Designing a nanobody against a RelE/ParE family toxin

Our target was a type II toxin-antitoxin system RelE/ParE family toxin from Pseudomonadota.

Target sequence: MIRSFGDAWTKRLFDDEVVKRFQGIARPAKRKLEGLNAAHRLNDLAVPPSNRLERLQGRLKDFHSIRVNGQWRIIFRWIEGEPHEVQLLDHHR

Starting nanobody, numbered sequentially along the chain: QVQLVESGGGLVQAGGSLRLSCTASGYSISRLAMAWYRQAPGKERELVAAILTKGATYYADSVKGRFTISRDNTKNTVSLQMDSLKPEDTAVYYCNAIDVDEPSFKIREFWGQGTQVTVSS

Backbone model:
Amino acid sequence: MIRSFGDAWTKRLFDDEVVKRFQGIARPAKRKLEGLNAAHRLNDLAVPPSNRLERLQGRLKDFHSIRVNGQWRIIFRWIEGEPHEVQLLDHHR
Amino acid sequence: QVQLVESGGGLVQAGGSLRLSCTASGYSISRLAMAWYRQAPGKERELVAAILTKGATYYADSVKGRFTISRDNTKNTVSLQMDSLKPEDTAVYYCNAIDVDEPSFKIREFWGQGTQVTVSS
């Protein structure tokens, strides 16, 4: 279950609010957030393979990511079996 | 050592049903994400359905409403109920398990040898 969000826009999207910056990808992004909310192990996030589950490097070394599409991804910390600091990001930002 | 053995494949007429079963040995599936893939001749292997460690499911659009994945952790088995079968469902079906070691982030995949499903028109 998602325990926290890293920004207000991602939280609003998860709460089914319209978020202008996420128009065009809101439905697929919401599905990925629901998958993250339902996950209990990192195994769960390796499926489907299009998630491309990975651990990030450097300053984000405690973060993992899953892809929404070629442009957008969701990053999160995995702490005690739960996602924290969840953020929907534009890969090109 | 995890071993996955599929069963339940065969020949069936279009509109019919089959139930595939995958039994694991050497490891409990309770901590694994489990999936069924299929591969038709000359085509790439594709994900058909997955069931997560606590029972959440995913289906390819081509099988939604017709196929149902389930798991039984006490029998160490994952199943795929296939209804309203079409000739396009003809393929070898593979059972798959994924283990992600959370401290090291090593991903390991395990595959069965496959079971043939043939749907005649």
């Amino acid at each position: 279950m998602i325990r926290s969000f890293g920004d207000a826009w991602t939280k609003r999207l998860f709460d089914d609010e319209v978020v202008k910056r996420f128009q065009g990808i809101a439905r697929p992004a919401k599905r990925k957030l629901e998958g993250l909310n339902a996950a209990h192990r990192l195994n769960d996030l390796a499926v489907p393979p299009s998630n491309r589950l990975e651990r990030l490097q450097g300053r984000l070394k405690d973060f993992h990511s899953i892809r929404v599409n070629g442009q957008w991804r969701i990053i999160f910390r995995w702490i005690e079996g739960e996602p924290h600091e969840v953020q929907l990001l534009d890969h090109h930002r | 050592q995890v071993q996955l053995v599929e069963s339940g494949g065969g020949l069936v007429q279009a509109g019919g049903s089959l139930r595939l079963s995958c039994t694991a040995s050497g490891y409990s599936i309770s901590r694994l994400a489990m999936a069924w893939y299929r591969q038709a001749p000359g085509k790439e292997r594709e994900l058909v359905a997955a069931i997560l460690t606590k029972g959440a499911t995913y289906y390819a659009d081509s099988v939604k409403g017709r196929f149902t994945i389930s798991r039984d952790n006490t029998k160490n088995t994952v199943s795929l109920q296939m209804d309203s079968l079409k000739p396009e469902d003809t393929a070898v079906y593979y059972c798959n398990a994924i283990d992600v070691d959370e401290p090291s982030f090593k991903i390991r995949e395990f595959w069965g040898q496959g079971t043939q499903v043939t749907v005649s028109s």

Every structure and every effect on binding described here came from computer prediction, not from an experiment.

The first candidate carried p.Val100Ile in the binder's CDR3 loop. Val100 had rested against the target's Leu42 and Asn43, with a backbone hydrogen bond to Asn43. So here was the deal: this variant was predicted to bind better. Ile100 touched the same residues without that bond, so perhaps its extra carbon filled the space more snugly. This became the template, the design on which further substitutions were made.

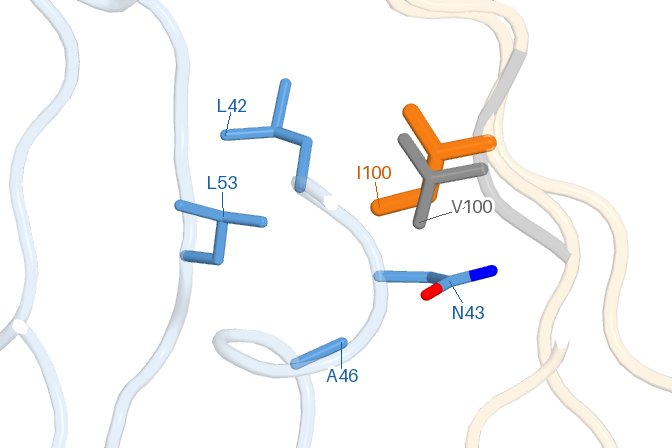
The p.Val100Ile substitution, with the old side chain in gray, the new one in orange, and target Leu42, Asn43, Ala46 and Leu53 in blue. Dashes in these pictures mark polar contacts in a single prediction; only those that persist from model to model count as bonds in the text.

Next came p.Arg31Gln in CDR1 together with p.Ile107Thr in CDR3. Arg31 had lain against the target's Arg41, positive beside positive, and made a backbone hydrogen bond to Asn43. Ile107 had no lasting contact. With both substitutions in place, the binder outperformed the template in the prediction. Gln31 hydrogen-bonded to target Arg41 and the binder's Glu102 gained a salt bridge to it, although CDR3 lost some backbone bonds. Thr107 still had no steady partner. Relief of charge repulsion seemed the likely reason, but neither substitution was tested alone. Both entered the template.

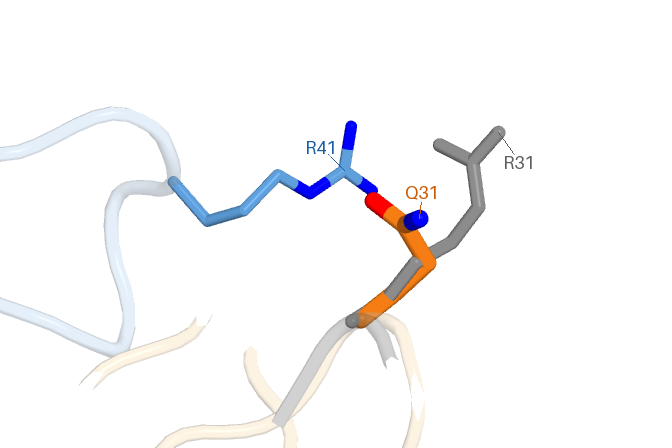
The p.Arg31Gln substitution beside target Arg41.

In CDR2, p.Ala50Val replaced an alanine that touched the target's Val47. The computed outcome was a greatly destabilized complex. Val50 still met Val47, as the binder's Ala33 and Ile98 now did, but its Ile100 lost target Leu42 and its Glu102 lost the salt bridge. The branched side chain probably needed more room than it had and shifted the whole fit.

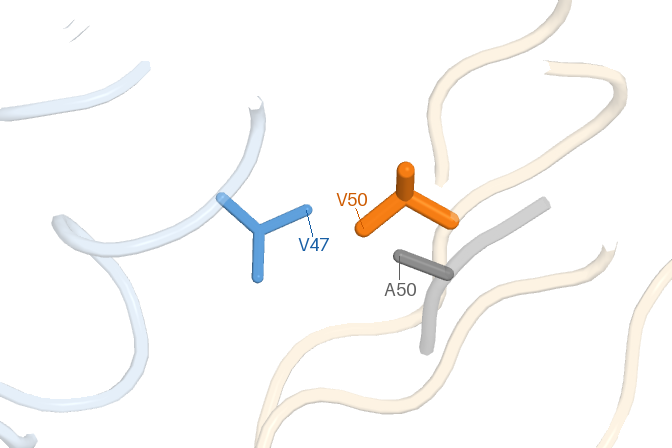
The p.Ala50Val substitution beside target Val47.

The pair p.Pro103Arg and p.Ser104Arg changed CDR3 residues that both made backbone hydrogen bonds to the target's Arg55. This candidate was expected to bind more weakly than the template. The new arginines only grazed Arg55, and those bonds were gone. Added positive charge may have repelled it, or losing the proline may have loosened the loop.

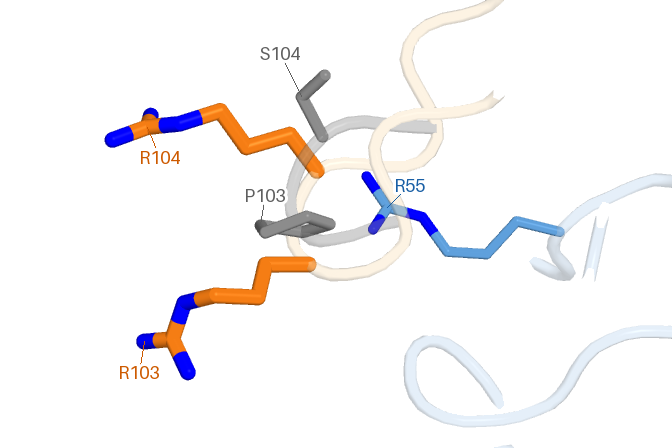
The p.Pro103Arg and p.Ser104Arg substitutions with target Arg55.

Then p.Glu102Ala shortened a CDR3 glutamate that had formed a salt bridge with the target's Arg41, and had both touched and hydrogen-bonded to Trp78 and Leu42, the latter at its backbone. The prediction placed this candidate below the template. Ala102 kept only a contact with Leu42. The binder's Asp99 picked up a salt bridge to Arg41, which apparently could not make up for the missing hydrogen bonds.

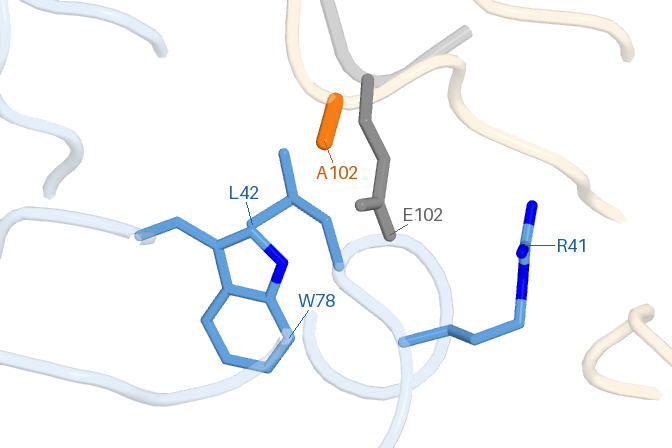
The p.Glu102Ala substitution with target Arg41, Leu42 and Trp78.

Back in CDR1, p.Gln31Leu replaced the glutamine that hydrogen-bonded to the target's Arg41. Honestly, in the model this one looked like a wash. Leu31 leaned on Arg41 and made backbone hydrogen bonds to it and to target Asn43, while the binder's Glu102 lost its salt bridge. Gains and losses may have cancelled, and the template kept Gln31.

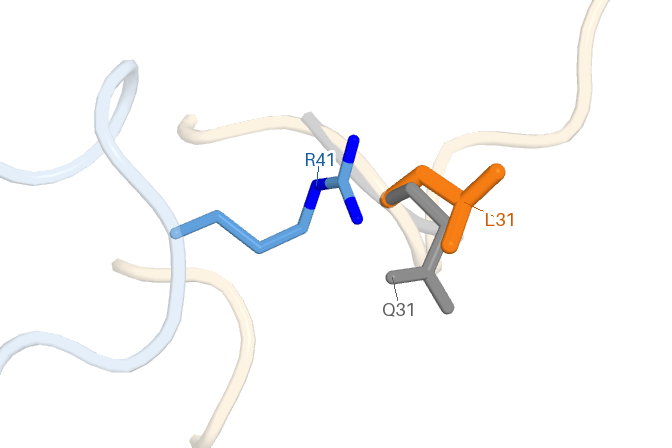
The p.Gln31Leu substitution beside target Arg41.

Also in CDR1, p.Ala33Thr changed an alanine whose link to the target was a backbone hydrogen bond with Asn43. The story here was better predicted binding. Thr33 hydrogen-bonded to the backbones and side chains of target Asn43 and Asp44, and nestled against both and against Val47. The binder's Asp99 also gained a salt bridge to target Arg41. Threonine offers a hydroxyl and a methyl in a small space, which plausibly suited a spot where polar and greasy groups met. Thr33 joined the template.

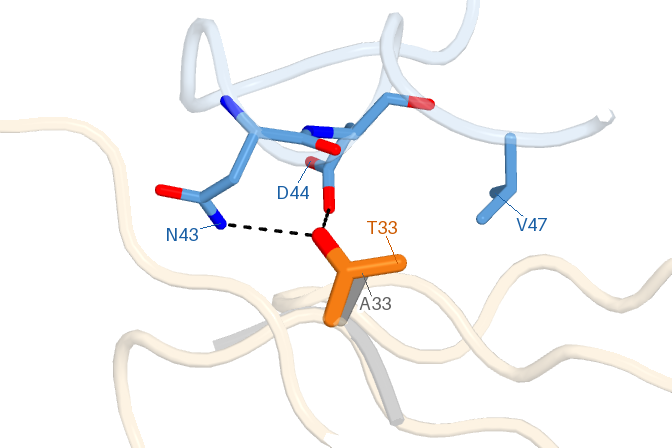
The p.Ala33Thr substitution with target Asn43, Asp44 and Val47.

The next candidate combined p.Leu52Ile in CDR2 with p.Glu102Tyr in CDR3. Leu52 had rested on the target's Asp44, and Glu102 had bonded to its Arg41, Leu42 and Trp78. With these in place, the binder was predicted to fall far short of the template. The model could not settle on a reliable binding position, so there were no new contacts to explain the result. A bulky ring in place of the glutamate was a reasonable suspect, but the isoleucine could have contributed.

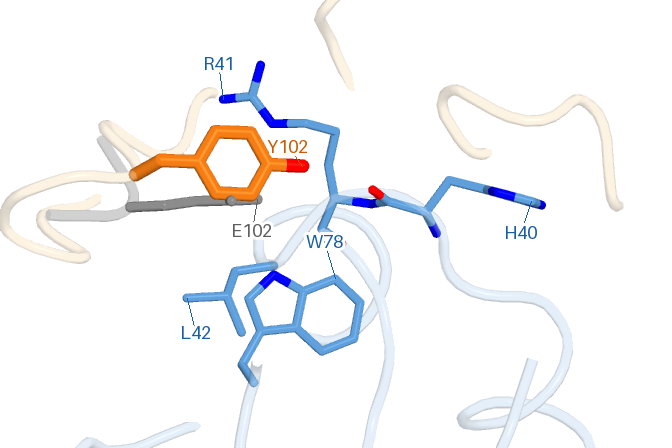
The p.Glu102Tyr substitution, with the variant laid onto the earlier design's pose, near target His40, Arg41, Leu42 and Trp78.

With p.Phe105Tyr, a hydroxyl was added to a CDR3 ring that lay across the target's Leu42, Leu53, Glu54, Arg55 and His64. The modelled outcome was a complex of about the same stability. Tyr105 kept Leu42, Arg55 and His64, while the binder's Pro103 and Ser104 lost their backbone bonds to Arg55. Either aromatic ring seemed able to cover this patch, and Phe105 stayed.

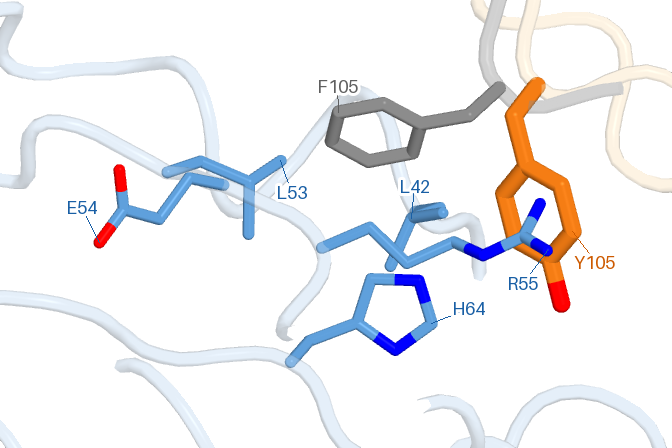
The p.Phe105Tyr substitution among target Leu42, Leu53, Glu54, Arg55 and His64.

Then p.Gln31Tyr put a ring where the glutamine had hydrogen-bonded to the target's Arg41. Binding was expected to be on par with the template. Tyr31 lay against Arg41 with backbone bonds to it and to target Asn43, and the binder's Glu102 again lost its salt bridge. The position evidently had room for a large side chain but did not reward it.

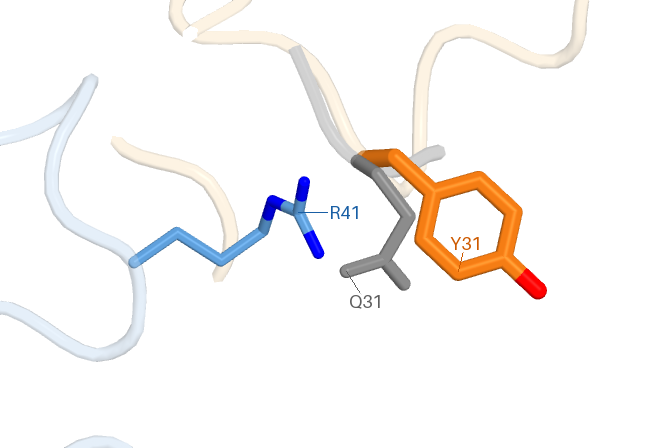
The p.Gln31Tyr substitution beside target Arg41.

Another candidate paired p.Gln31Leu with p.Asp99Trp in CDR3. Both old residues had engaged the target's Arg41, Gln31 by a hydrogen bond and Asp99 by a salt bridge. The calculation put it level with the template. Leu31 rested on Arg41, Trp99 merely brushed Arg41 and Asn43, and the binder's Glu102 traded its salt bridge for simple contact. Salt bridges to this arginine seemed to add little, perhaps because water competes well for surface charges.

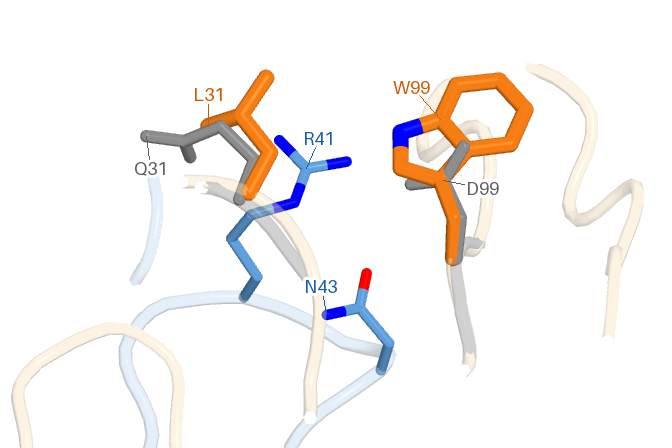
The p.Gln31Leu and p.Asp99Trp substitutions with target Arg41 and Asn43.

Next, p.Ile98Tyr replaced a CDR3 isoleucine that sat against the target's Asn43 and Ala46. Frankly, the prediction made this look like a step backward. Tyr98 kept both neighbors and added a backbone hydrogen bond to Asn43, but the binder's Thr33 no longer fitted closely against that residue. The larger ring may have disturbed the fit around it.

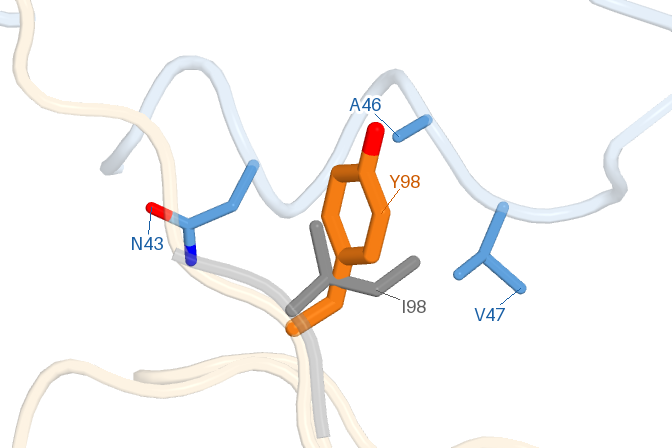
The p.Ile98Tyr substitution with target Asn43, Ala46 and Val47.

With p.Asp99Gln, the binder gave up a charge that had paired with the target's Arg41. What it came down to was about the same predicted binding. Gln99 only skimmed target Asn43, which supported the idea that this salt bridge was dispensable. The template kept Asp99.

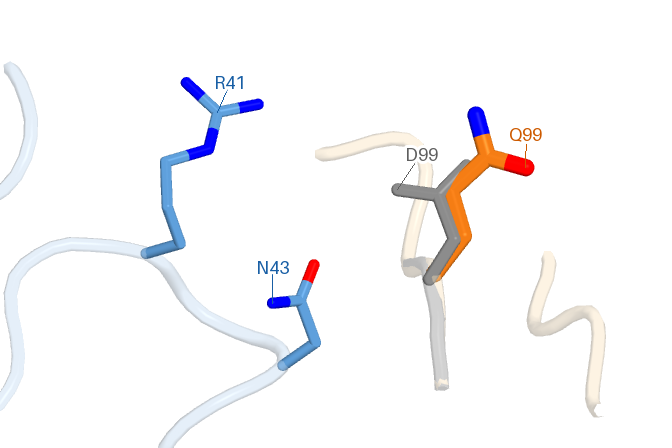
The p.Asp99Gln substitution with target Arg41 and Asn43.

Then p.Gln31Asp placed a negative charge where the glutamine had hydrogen-bonded to the target's Arg41. With aspartate in place, the binder matched the template in the model. Asp31 touched Arg41 and formed a salt bridge with it, while the binder's Ile100 lost its backbone bond there. Once the like charge was gone from position 31, an opposite charge apparently offered nothing more.

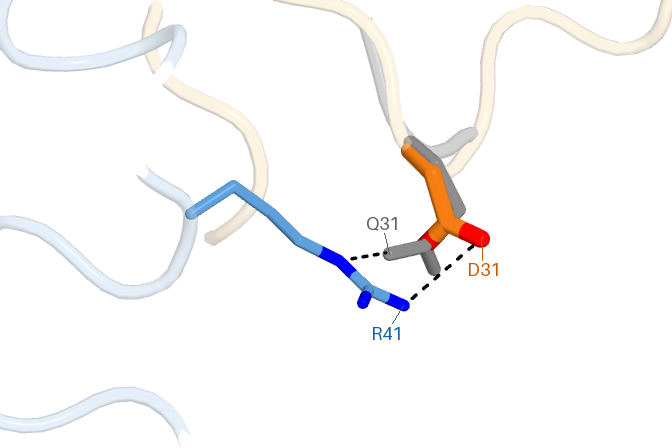
The p.Gln31Asp substitution beside target Arg41.

The substitution p.Thr33Val swapped a hydroxyl for a methyl on the residue that hydrogen-bonded to the target's Asn43 and Asp44 and touched its Val47. The predicted result was a far less stable complex. Val33 still contacted Asn43 and Val47 but made none of those hydrogen bonds, and the binder's Ile100 lost its backbone bonds too. Since valine has nearly the shape of threonine, this pointed to the hydroxyl as the missing piece.

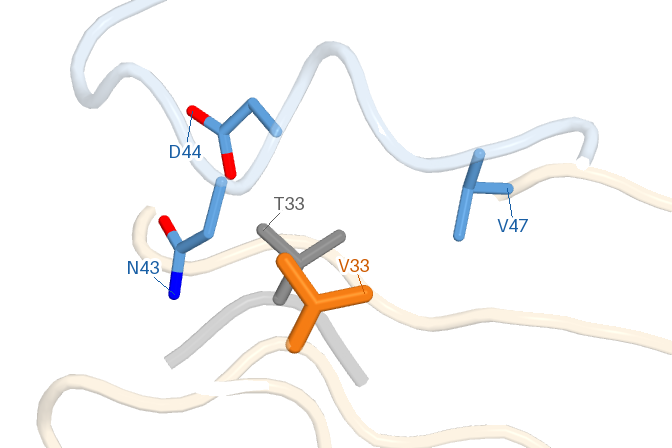
The p.Thr33Val substitution with target Asn43, Asp44 and Val47.

In CDR2, p.Thr53His replaced a threonine that touched the target's Arg41 and held its Asp44 through backbone and side-chain hydrogen bonds. This variant was expected to bind much more weakly than the template. His53 lay against target His40 and Arg41 and let go of Asp44 entirely. The ring was probably too large to sit where the small hydroxyl had met the carboxylate.

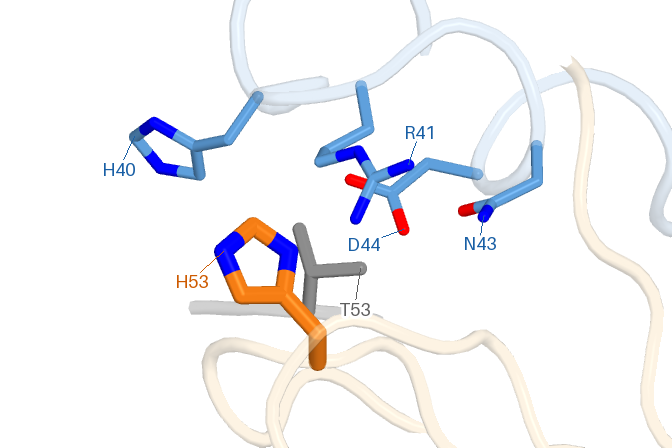
The p.Thr53His substitution with target His40, Arg41, Asn43 and Asp44.

Then p.Thr53Trp came together with p.Ile98His. Thr53 had engaged the target's Arg41 and Asp44, and Ile98 its Asn43 and Ala46. The prediction set this candidate far below the template. Trp53 touched Arg41 and hydrogen-bonded to Asp44, though without the backbone bond. His98 bonded to Asn43 but left Ala46, and the binder's Gln31 and Thr33 lost contacts with Asn43. Bulk may have pushed CDR1 out of place, although the blame could not be divided between the substitutions.

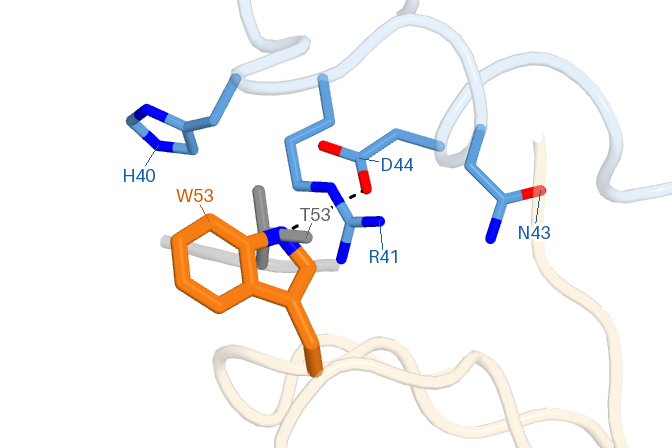
The p.Thr53Trp substitution with target His40, Arg41, Asn43 and Asp44.

With p.Thr33Ser, the methyl was removed from the threonine that sat among the target's Asn43, Asp44 and Val47. Honestly, as modelled, this looked like a big step backward. Ser33 kept the hydrogen bonds but lost the close fit against Asp44 and Val47, and the binder's Ile100 and Ser104 lost backbone bonds to the target. The methyl likely both filled space and held the hydroxyl in position.

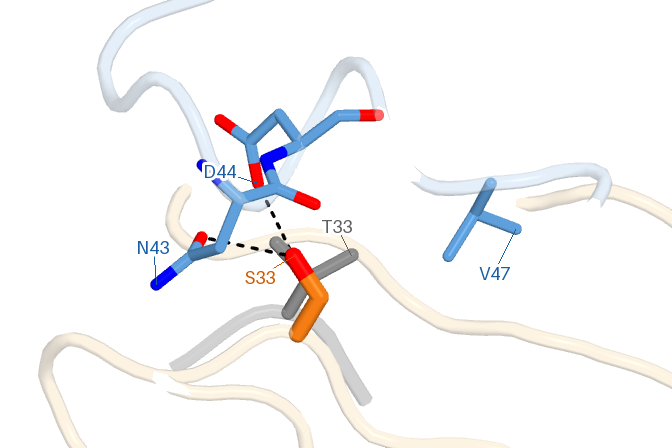
The p.Thr33Ser substitution with target Asn43, Asp44 and Val47.

The best design overall was therefore the template carrying p.Arg31Gln, p.Ala33Thr, p.Val100Ile and p.Ile107Thr, which was predicted to bind far better than the starting nanobody.

Final sequence: QVQLVESGGGLVQAGGSLRLSCTASGYSISQLTMAWYRQAPGKERELVAAILTKGATYYADSVKGRFTISRDNTKNTVSLQMDSLKPEDTAVYYCNAIDIDEPSFKTREFWGQGTQVTVSS

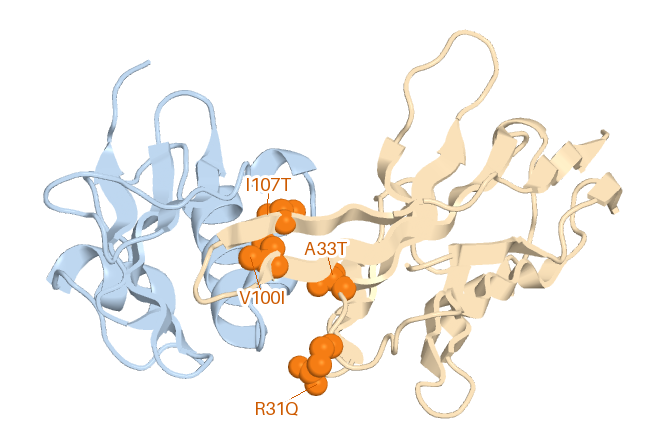
The whole final complex, with the target in pale blue, the binder in pale orange, and side chains that differ from the start as orange spheres.

So what did this target want? The predictions favored a close fit along its stretch from Arg41 to Val47, especially at Asn43 and Asp44. On the binder, that meant threonine at position 33, where neither valine nor serine could stand in, and a small hydrogen-bonding threonine at 53. They also favored a tiny alanine at 50, isoleucines at 98 and 100, and a glutamate at 102 reaching the target's Trp78 and Leu42 backbone. Binder position 105 accepted either phenylalanine or tyrosine.

Binder positions 31 and 99 were forgiving, and salt bridges from them to target Arg41 brought no clear predicted gain. The predictions argued against extra bulk at 50, 53 and 98 and, less certainly because those substitutions came in pairs, against arginines facing the target's Arg41 or Arg55. Above all, they favored compact side chains that supplied hydrogen bonds and a snug fit together.